The target is a bacterial small hydrophilic protein: MSGYSKEKADKLIAQHEANAAKIQQEADDLNTSGGTHPGKNAEVAELERDAQRARDKAAAVKELKKHHGD

The starting nanobody, numbered sequentially along the chain: QVQLVESGGGLVQAGGSLRLSCAVSGRTFSRYTMGWFRQAPGKEREFVAGINRSKGTTYVADSAKGRFTISRDNAKNSVYLQMDSLKPEDTALYYCAATRYNPLDEDDFRDDMNYWGQGTQVTVSS

A model of the two together, with the target as the first chain:
Amino acid sequence: MSGYSKEKADKLIAQHEANAAKIQQEADDLNTSGGTHPGKNAEVAELERDAQRARDKAAAVKELKKHHGD
Amino acid sequence: QVQLVESGGGLVQAGGSLRLSCAVSGRTFSRYTMGWFRQAPGKEREFVAGINRSKGTTYVADSAKGRFTISRDNAKNSVYLQMDSLKPEDTALYYCAATRYNPLDEDDFRDDMNYWGQGTQVTVSS
């Protein structure tokens, strides 16, 4: 694809990092809540995986930028 | 893990209407961006409509603009696709999908969905 743009790459990185940060905060909040319920640990694990996927997406766009000399 | 169950599909004549529903299990439905996708035989799955978790901003694919409307009801943990003015080319298996991400644009909906339902068939006869 010939649609690479530094400006779009920068926006995507920012978006993926914002997604990761928000979801990580939700995981942290749930993990430290006073309530216990069935599946709490599984919900925290889901949130952690989603946050990590977002970080990985940001990293992939950062590598794309390096490849293009940005 | 979140579970998504679609319903409301069926056989309808061209020009008719259907309302698809997607029931979402789990404690935090409001934290999900929701999308509807469809796949006709021999074609790639394509985005139909989406609704953002943060502000409820909706997105509708060009092929469906003016005919399909996505909405959500957080009290019922459900998202809906109202389909009006149906055409034979709308025939497909329709999937509900979810992510905790806020997508940047329509392409991100396609790439960012983490959870998928099994689909409900919509068939539009001429």

Nothing here is measured; all structures and effects on binding are model predictions.

The first step combines Y101T and D112A in the binder's CDR3. Y101 lies against target N19, I23, D50, A54 and K57 and hydrogen-bonds to the backbone of D50 and A54, while D112 forms a salt bridge with target K57. Carrying both changes, the binder is predicted to attach less firmly. No reliable pose emerges, so the starting design remains the template. The lost ring, the lost charge or both could be responsible.

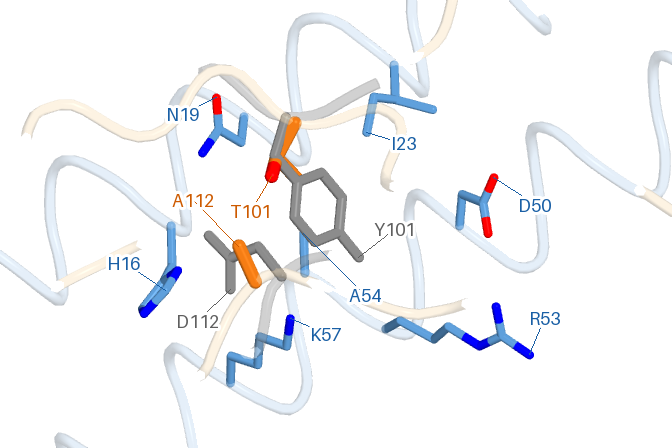
Y101T and D112A near target N19, I23, D50, A54 and K57, with old side chains gray, new ones orange and target residues blue. The close-ups each come from a single predicted structure, whose polar contacts are dashed; the discussion ignores those that don't recur across predictions.

Next come R27L in CDR1 and R100H in CDR3. R27 touches and hydrogen-bonds to target H37; R100 rests on target I23 and L47 and forms salt bridges with E46 and D50. With this pair, the modelled association seems to deteriorate, and the binder's placement is uncertain. Histidine is shorter than arginine and mostly uncharged, so it may miss those acids, though R27L could also contribute.

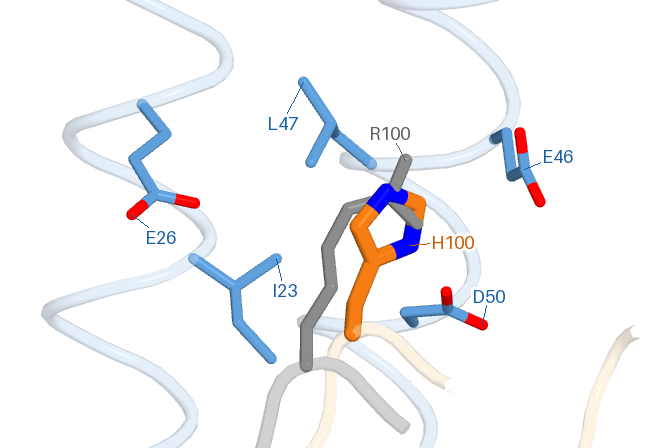
R100H beside target I23, E26, E46, L47 and D50.

D111N neutralizes a CDR3 residue whose backbone hydrogen-bonds to target K57. The computed verdict is detrimental. There is no trustworthy pose to inspect, but asparagine could make the same backbone bond, so the negative charge may matter, either for attracting the lysine or for shaping the loop.

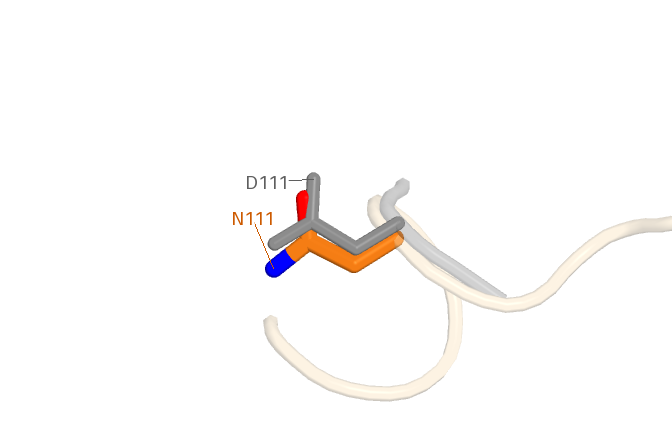
D111N, with no target residue close enough to draw.

R27L now comes with R100V, replacing the arginines that meet target H37 and the patch of I23, E46, L47 and D50. The model says this weakens the interface, and it settles on no clear arrangement. Valine is hydrophobic and cannot form salt bridges, a plausible cost that can't be separated from that of R27L.

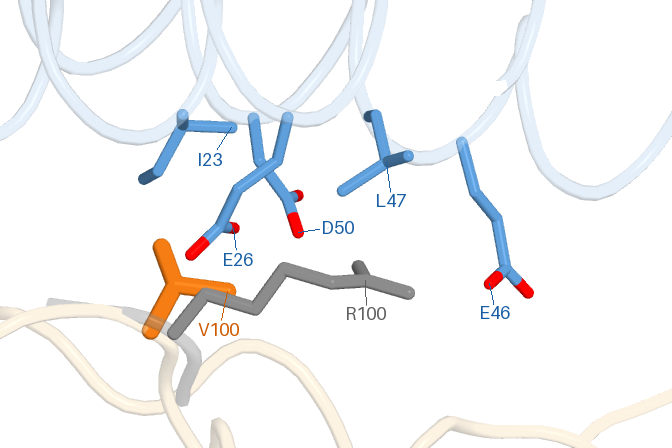
R100V laid onto the template's pose, with target I23, E26, E46, L47 and D50.

Y101G removes the whole side chain lying against target N19, I23, D50, A54 and K57. By prediction, it probably leaves the binder binding about as tightly, and the template is unchanged. G101 only grazes target I23 and D50, and the pose shifts. Binder R100 trades target I23 and E46 for salt bridges with E26 and E43, binder N102 settles against target N19, and binder R31 leaves target E26. The new contacts may compensate for the missing ring.

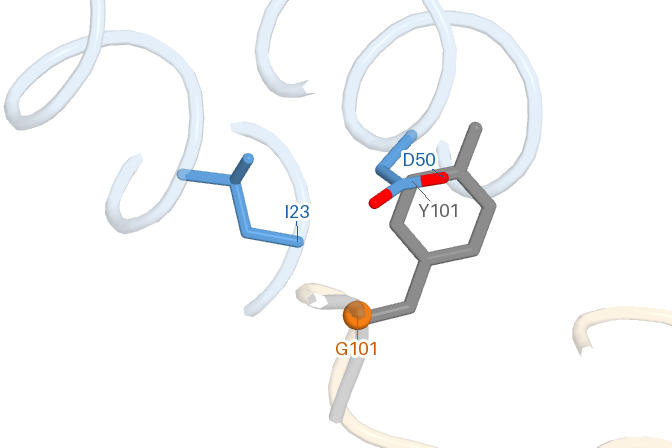
Y101G near target I23 and D50, with the old binder laid onto the new pose.

The next step pairs R27K, at the contact with target H37, and D111N, at the backbone bond to target K57. With these two, the binder is expected to attach less firmly, and the model can't place it reliably. D111N is already unfavorable alone, so this says little about whether lysine can stand in for arginine.

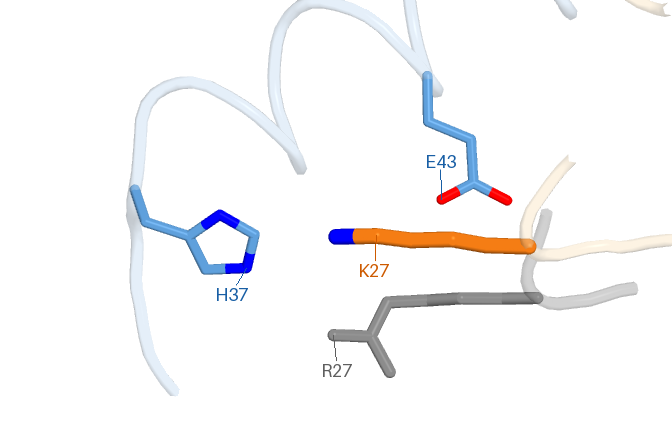
R27K near target H37 and E43.

R27Q changes only the arginine that leans on and hydrogen-bonds to target H37. The predicted association seems to deteriorate, leaving no dependable pose. Glutamine can still hydrogen-bond, which suggests that arginine's reach or charge matters, perhaps because the acidic target E43 is nearby.

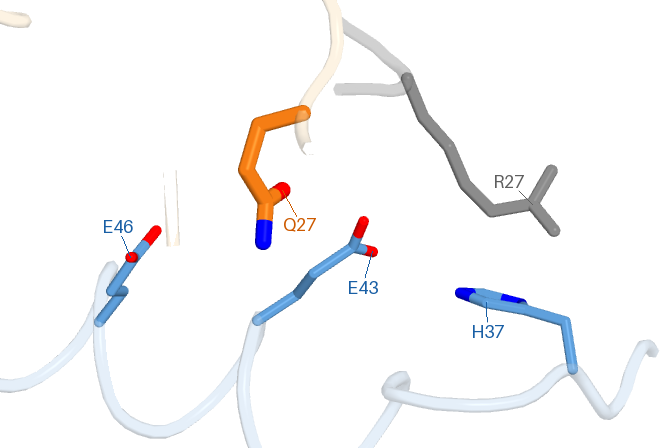
R27Q laid onto the template's pose, near target H37, E43 and E46.

R100Y puts an aromatic ring where arginine touches target I23 and L47 and pairs with E46 and D50. The model's verdict is detrimental. The new contacts are unresolved, but arginine likely suits this mixed patch by offering both a flexible hydrocarbon stem and a positive tip, which tyrosine can't match.

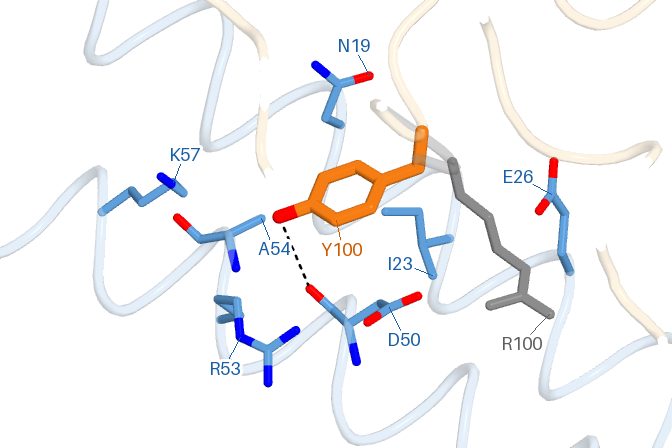
R100Y among target N19, I23, E26, D50, R53, A54 and K57.

L104A trims a CDR3 leucine that sits against target K11 and L12. The model says the interface weakens, and it gives no convincing pose. Alanine is probably too short to cover the hydrophobic surface formed by the target's leucine and lysine stem.

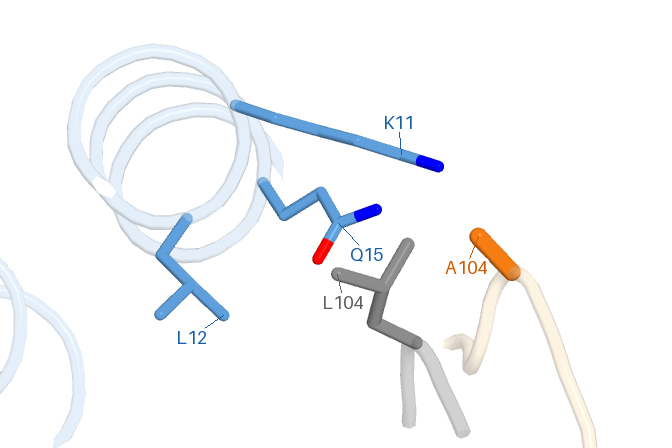
L104A beside target K11, L12 and Q15.

In CDR2, S54I replaces a serine that hydrogen-bonds to target K22. In a word, the prediction is worse. The binding geometry is uncertain, but a bulky side chain with no hydroxyl plausibly makes a poor neighbor for the lysine's charged end.

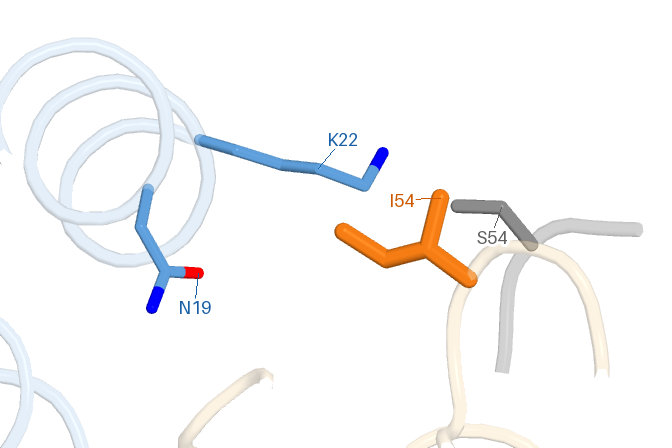
S54I near target N19 and K22.

Y101W enlarges the ring that contacts target N19, I23, D50, A54 and K57, and removes its hydroxyl. This probably leaves the binder binding more tightly, according to the model, and it becomes the template. W101 lies against target H16, N19, I23, R53, A54 and K57, without tyrosine's bonds to the target backbone. Binder Y32 gains a hydrogen bond to target E46, and the backbone of binder L104 gains one to target Q15. Binder R31, N102 and D112 lose their links to target E26, N19 and K57, respectively. Since glycine is tolerated here, a ring seems optional, but the broader indole may earn its advantage by covering more of the helical surface.

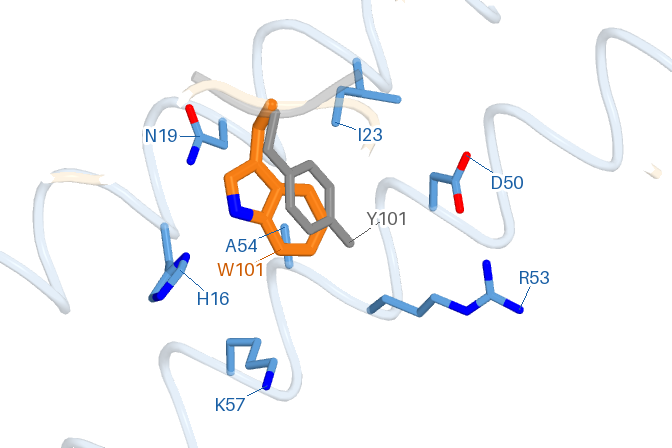
Y101W among target H16, N19, I23, D50, R53, A54 and K57.

On that template come G56D in CDR2 and D108E in CDR3. G56 has no persistent target contact, and D108 now forms a salt bridge with target K8. Carrying both, the binder is predicted to attach more firmly, and both join the template. E108 keeps the salt bridge and also nestles against target K8 and L12, while D56 still has no regular partner. Glutamate's extra methylene is a tempting explanation, but neither change is tested alone.

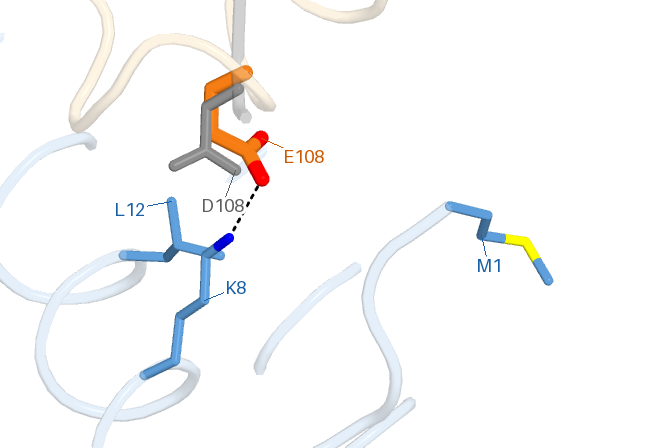
D108E near target M1, K8 and L12.

N102V changes a CDR3 residue that hydrogen-bonds to target Q15 through its backbone. With valine, the computed association seems to improve, and the change is carried into the template. The V102 backbone bonds to both target Q15 and N19, binder W101 bonds to the backbone of target D50, and binder L104 gains contact with target K11. Binder V2 and Y32 lose their bonds to target E46, and binder E108 loses its close fit against target K8. Since valine's bonds come from its backbone, its branched side chain may help by holding the loop in a suitable shape.

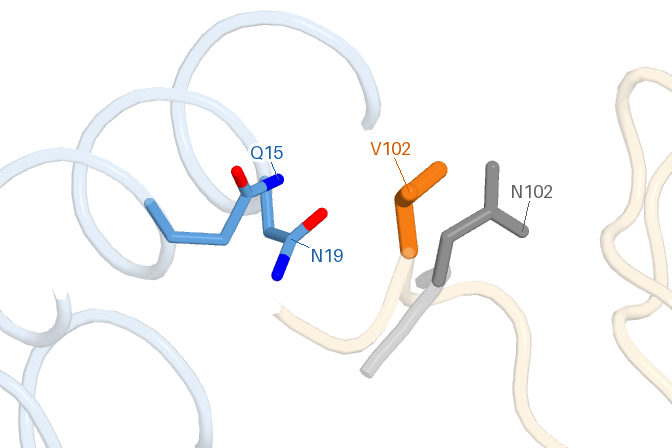
N102V beside target Q15 and N19.

T99D puts a charge at a CDR3 position with no lasting target contact. The predicted verdict is strongly detrimental, with no credible pose. Contacts don't explain this; threonine may support the loop just ahead of binder R100 and W101.

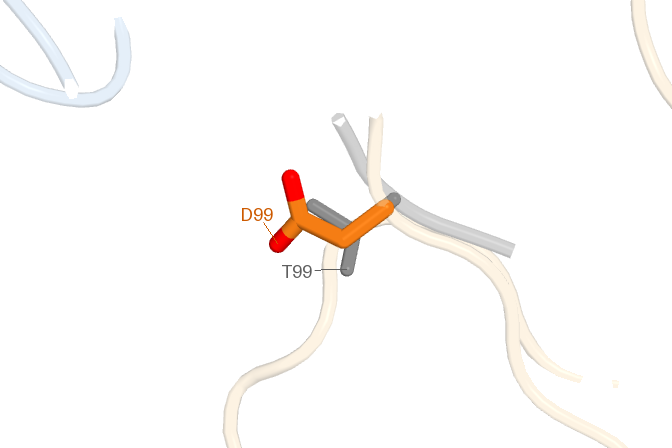
T99D, with no target residue near enough to show.

M113F changes another CDR3 residue that makes no consistent contact with the target. The model says it greatly weakens the interface, and the binder's position is unresolved. Contacts again offer no answer, though a rigid ring might disrupt the nanobody's own packing.

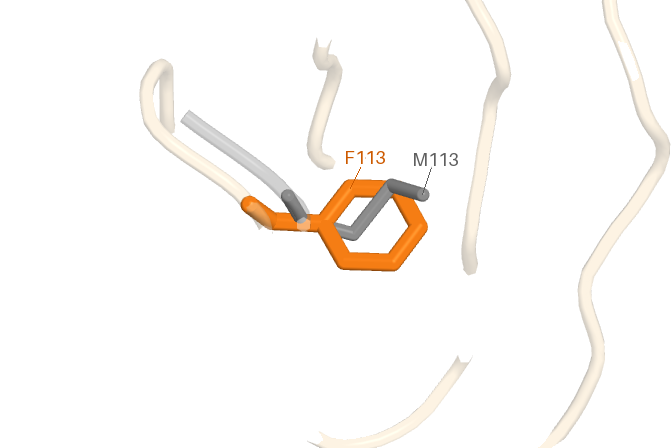
M113F, with no target residue within drawing range.

T28M in CDR1 is combined with T99D. T28 touches target E43, while T99 has no steady partner on the target. Summed up briefly, the prediction is much worse. In a shifted pose, M28 reaches target E43 and L47, and D99 forms a salt bridge with target K57, which also bonds to binder D112 and N114. However, binder W101 loses target R53, A54 and its bond to the D50 backbone. The new contacts apparently can't repay that disturbance, and since T99D is very damaging alone, T28M remains unjudged.

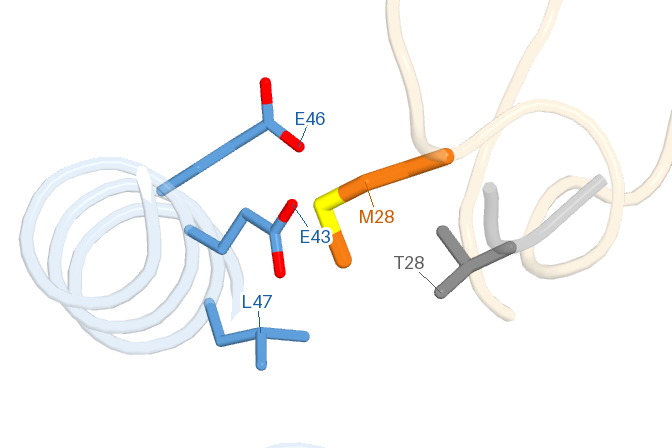
T28M near target E43, E46 and L47.

R100G deletes the side chain that spans target I23 and L47 and forms salt bridges with E46 and D50. The model suggests this leaves the binder binding far less tightly. G100 merely brushes target I23 and D50, and the pose moves. Binder W101 loses target H16, N19 and its bond to the D50 backbone, although binder V102 and L104 pick up contacts with target N19 and H16. Arginine likely provides charge pairing and also helps position its neighbor.

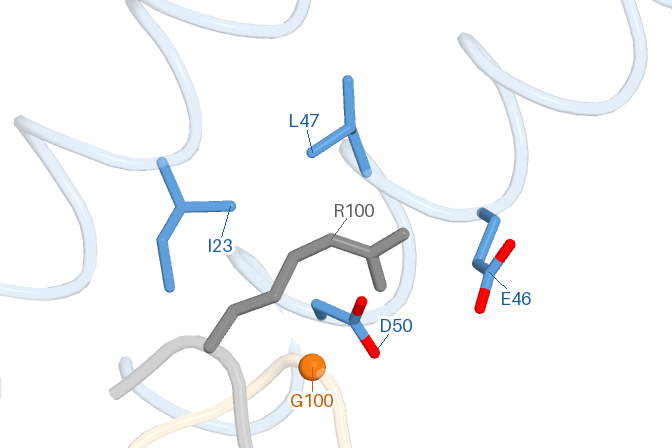
R100G beside target I23, E46, L47 and D50.

D107R reverses the charge of a CDR3 residue with no sustained target contact. Carrying it, the binder is expected to attach much less firmly. No pose is reliable enough to show why, but arginine could repel target K8 or upset interactions within the loop.

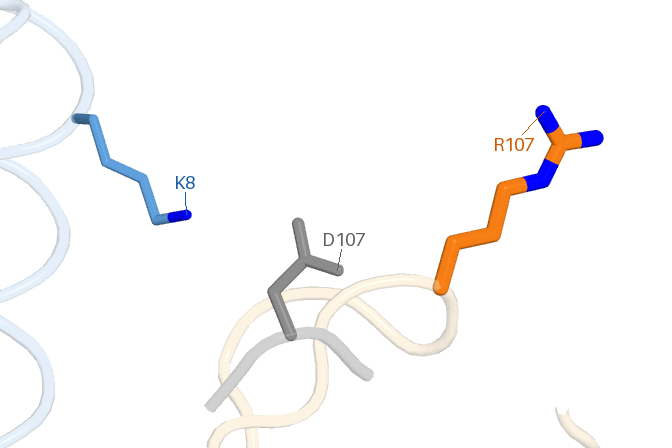
D107R laid onto the template's pose, near target K8.

T99D is now paired with D111T. T99 has no stable target contact, and D111 only skims target K57 in this template. The modelled association seems to deteriorate sharply, with no well-defined complex. T99D could account for that by itself, so the effect of D111T is unknown.

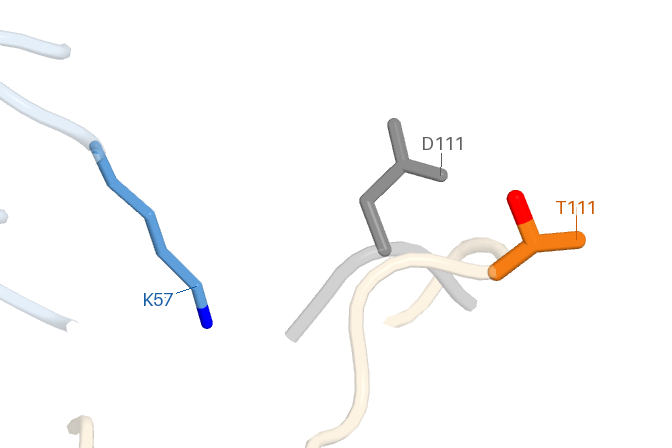
D111T near target K57.

The best design carries G56D, Y101W, N102V and D108E, and is predicted to bind far better than the start, with a confidently modelled interface: QVQLVESGGGLVQAGGSLRLSCAVSGRTFSRYTMGWFRQAPGKEREFVAGINRSKDTTYVADSAKGRFTISRDNAKNSVYLQMDSLKPEDTALYYCAATRWVPLDEDEFRDDMNYWGQGTQVTVSS

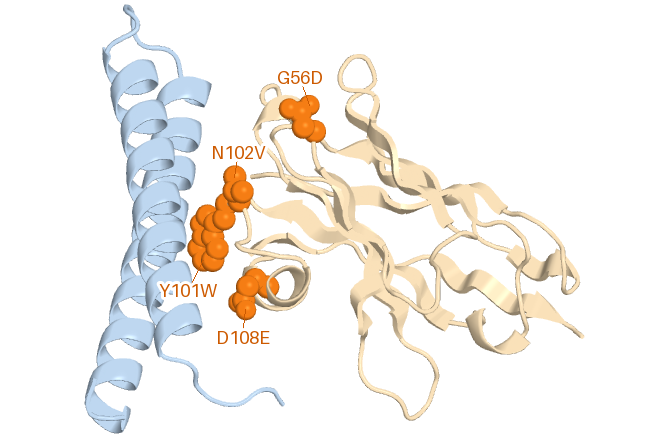
The final complex, with the target pale blue, the binder pale orange and side chains that differ from the start as orange spheres.

Against this target, the predictions favor an interface carried mainly by CDR3 lying along the helices. They favor arginine at binder position 100, covering target I23 and L47 while pairing with E46 and D50, and tryptophan at 101, against target H16, N19, R53, A54 and K57. Valine suits position 102, whose backbone bonds to target Q15 and N19. Leucine at 104 covers target K8, K11, L12 and Q15, while the acidic binder D105 and E108 pair with target K8. Around this core, binder R27 pairs with target E43, binder R31 and R53 pair with target E26, and binder Y115 hydrogen-bonds to target D50.

On the binder, the predictions argue against replacing R100 or shrinking L104 and, at least in the starting design, against neutralizing R27 or D111 or making S54 bulky and hydrophobic. They also favor leaving T99, M113 and D107 alone: none has a steady target contact, yet the change tried at each carries a large predicted cost.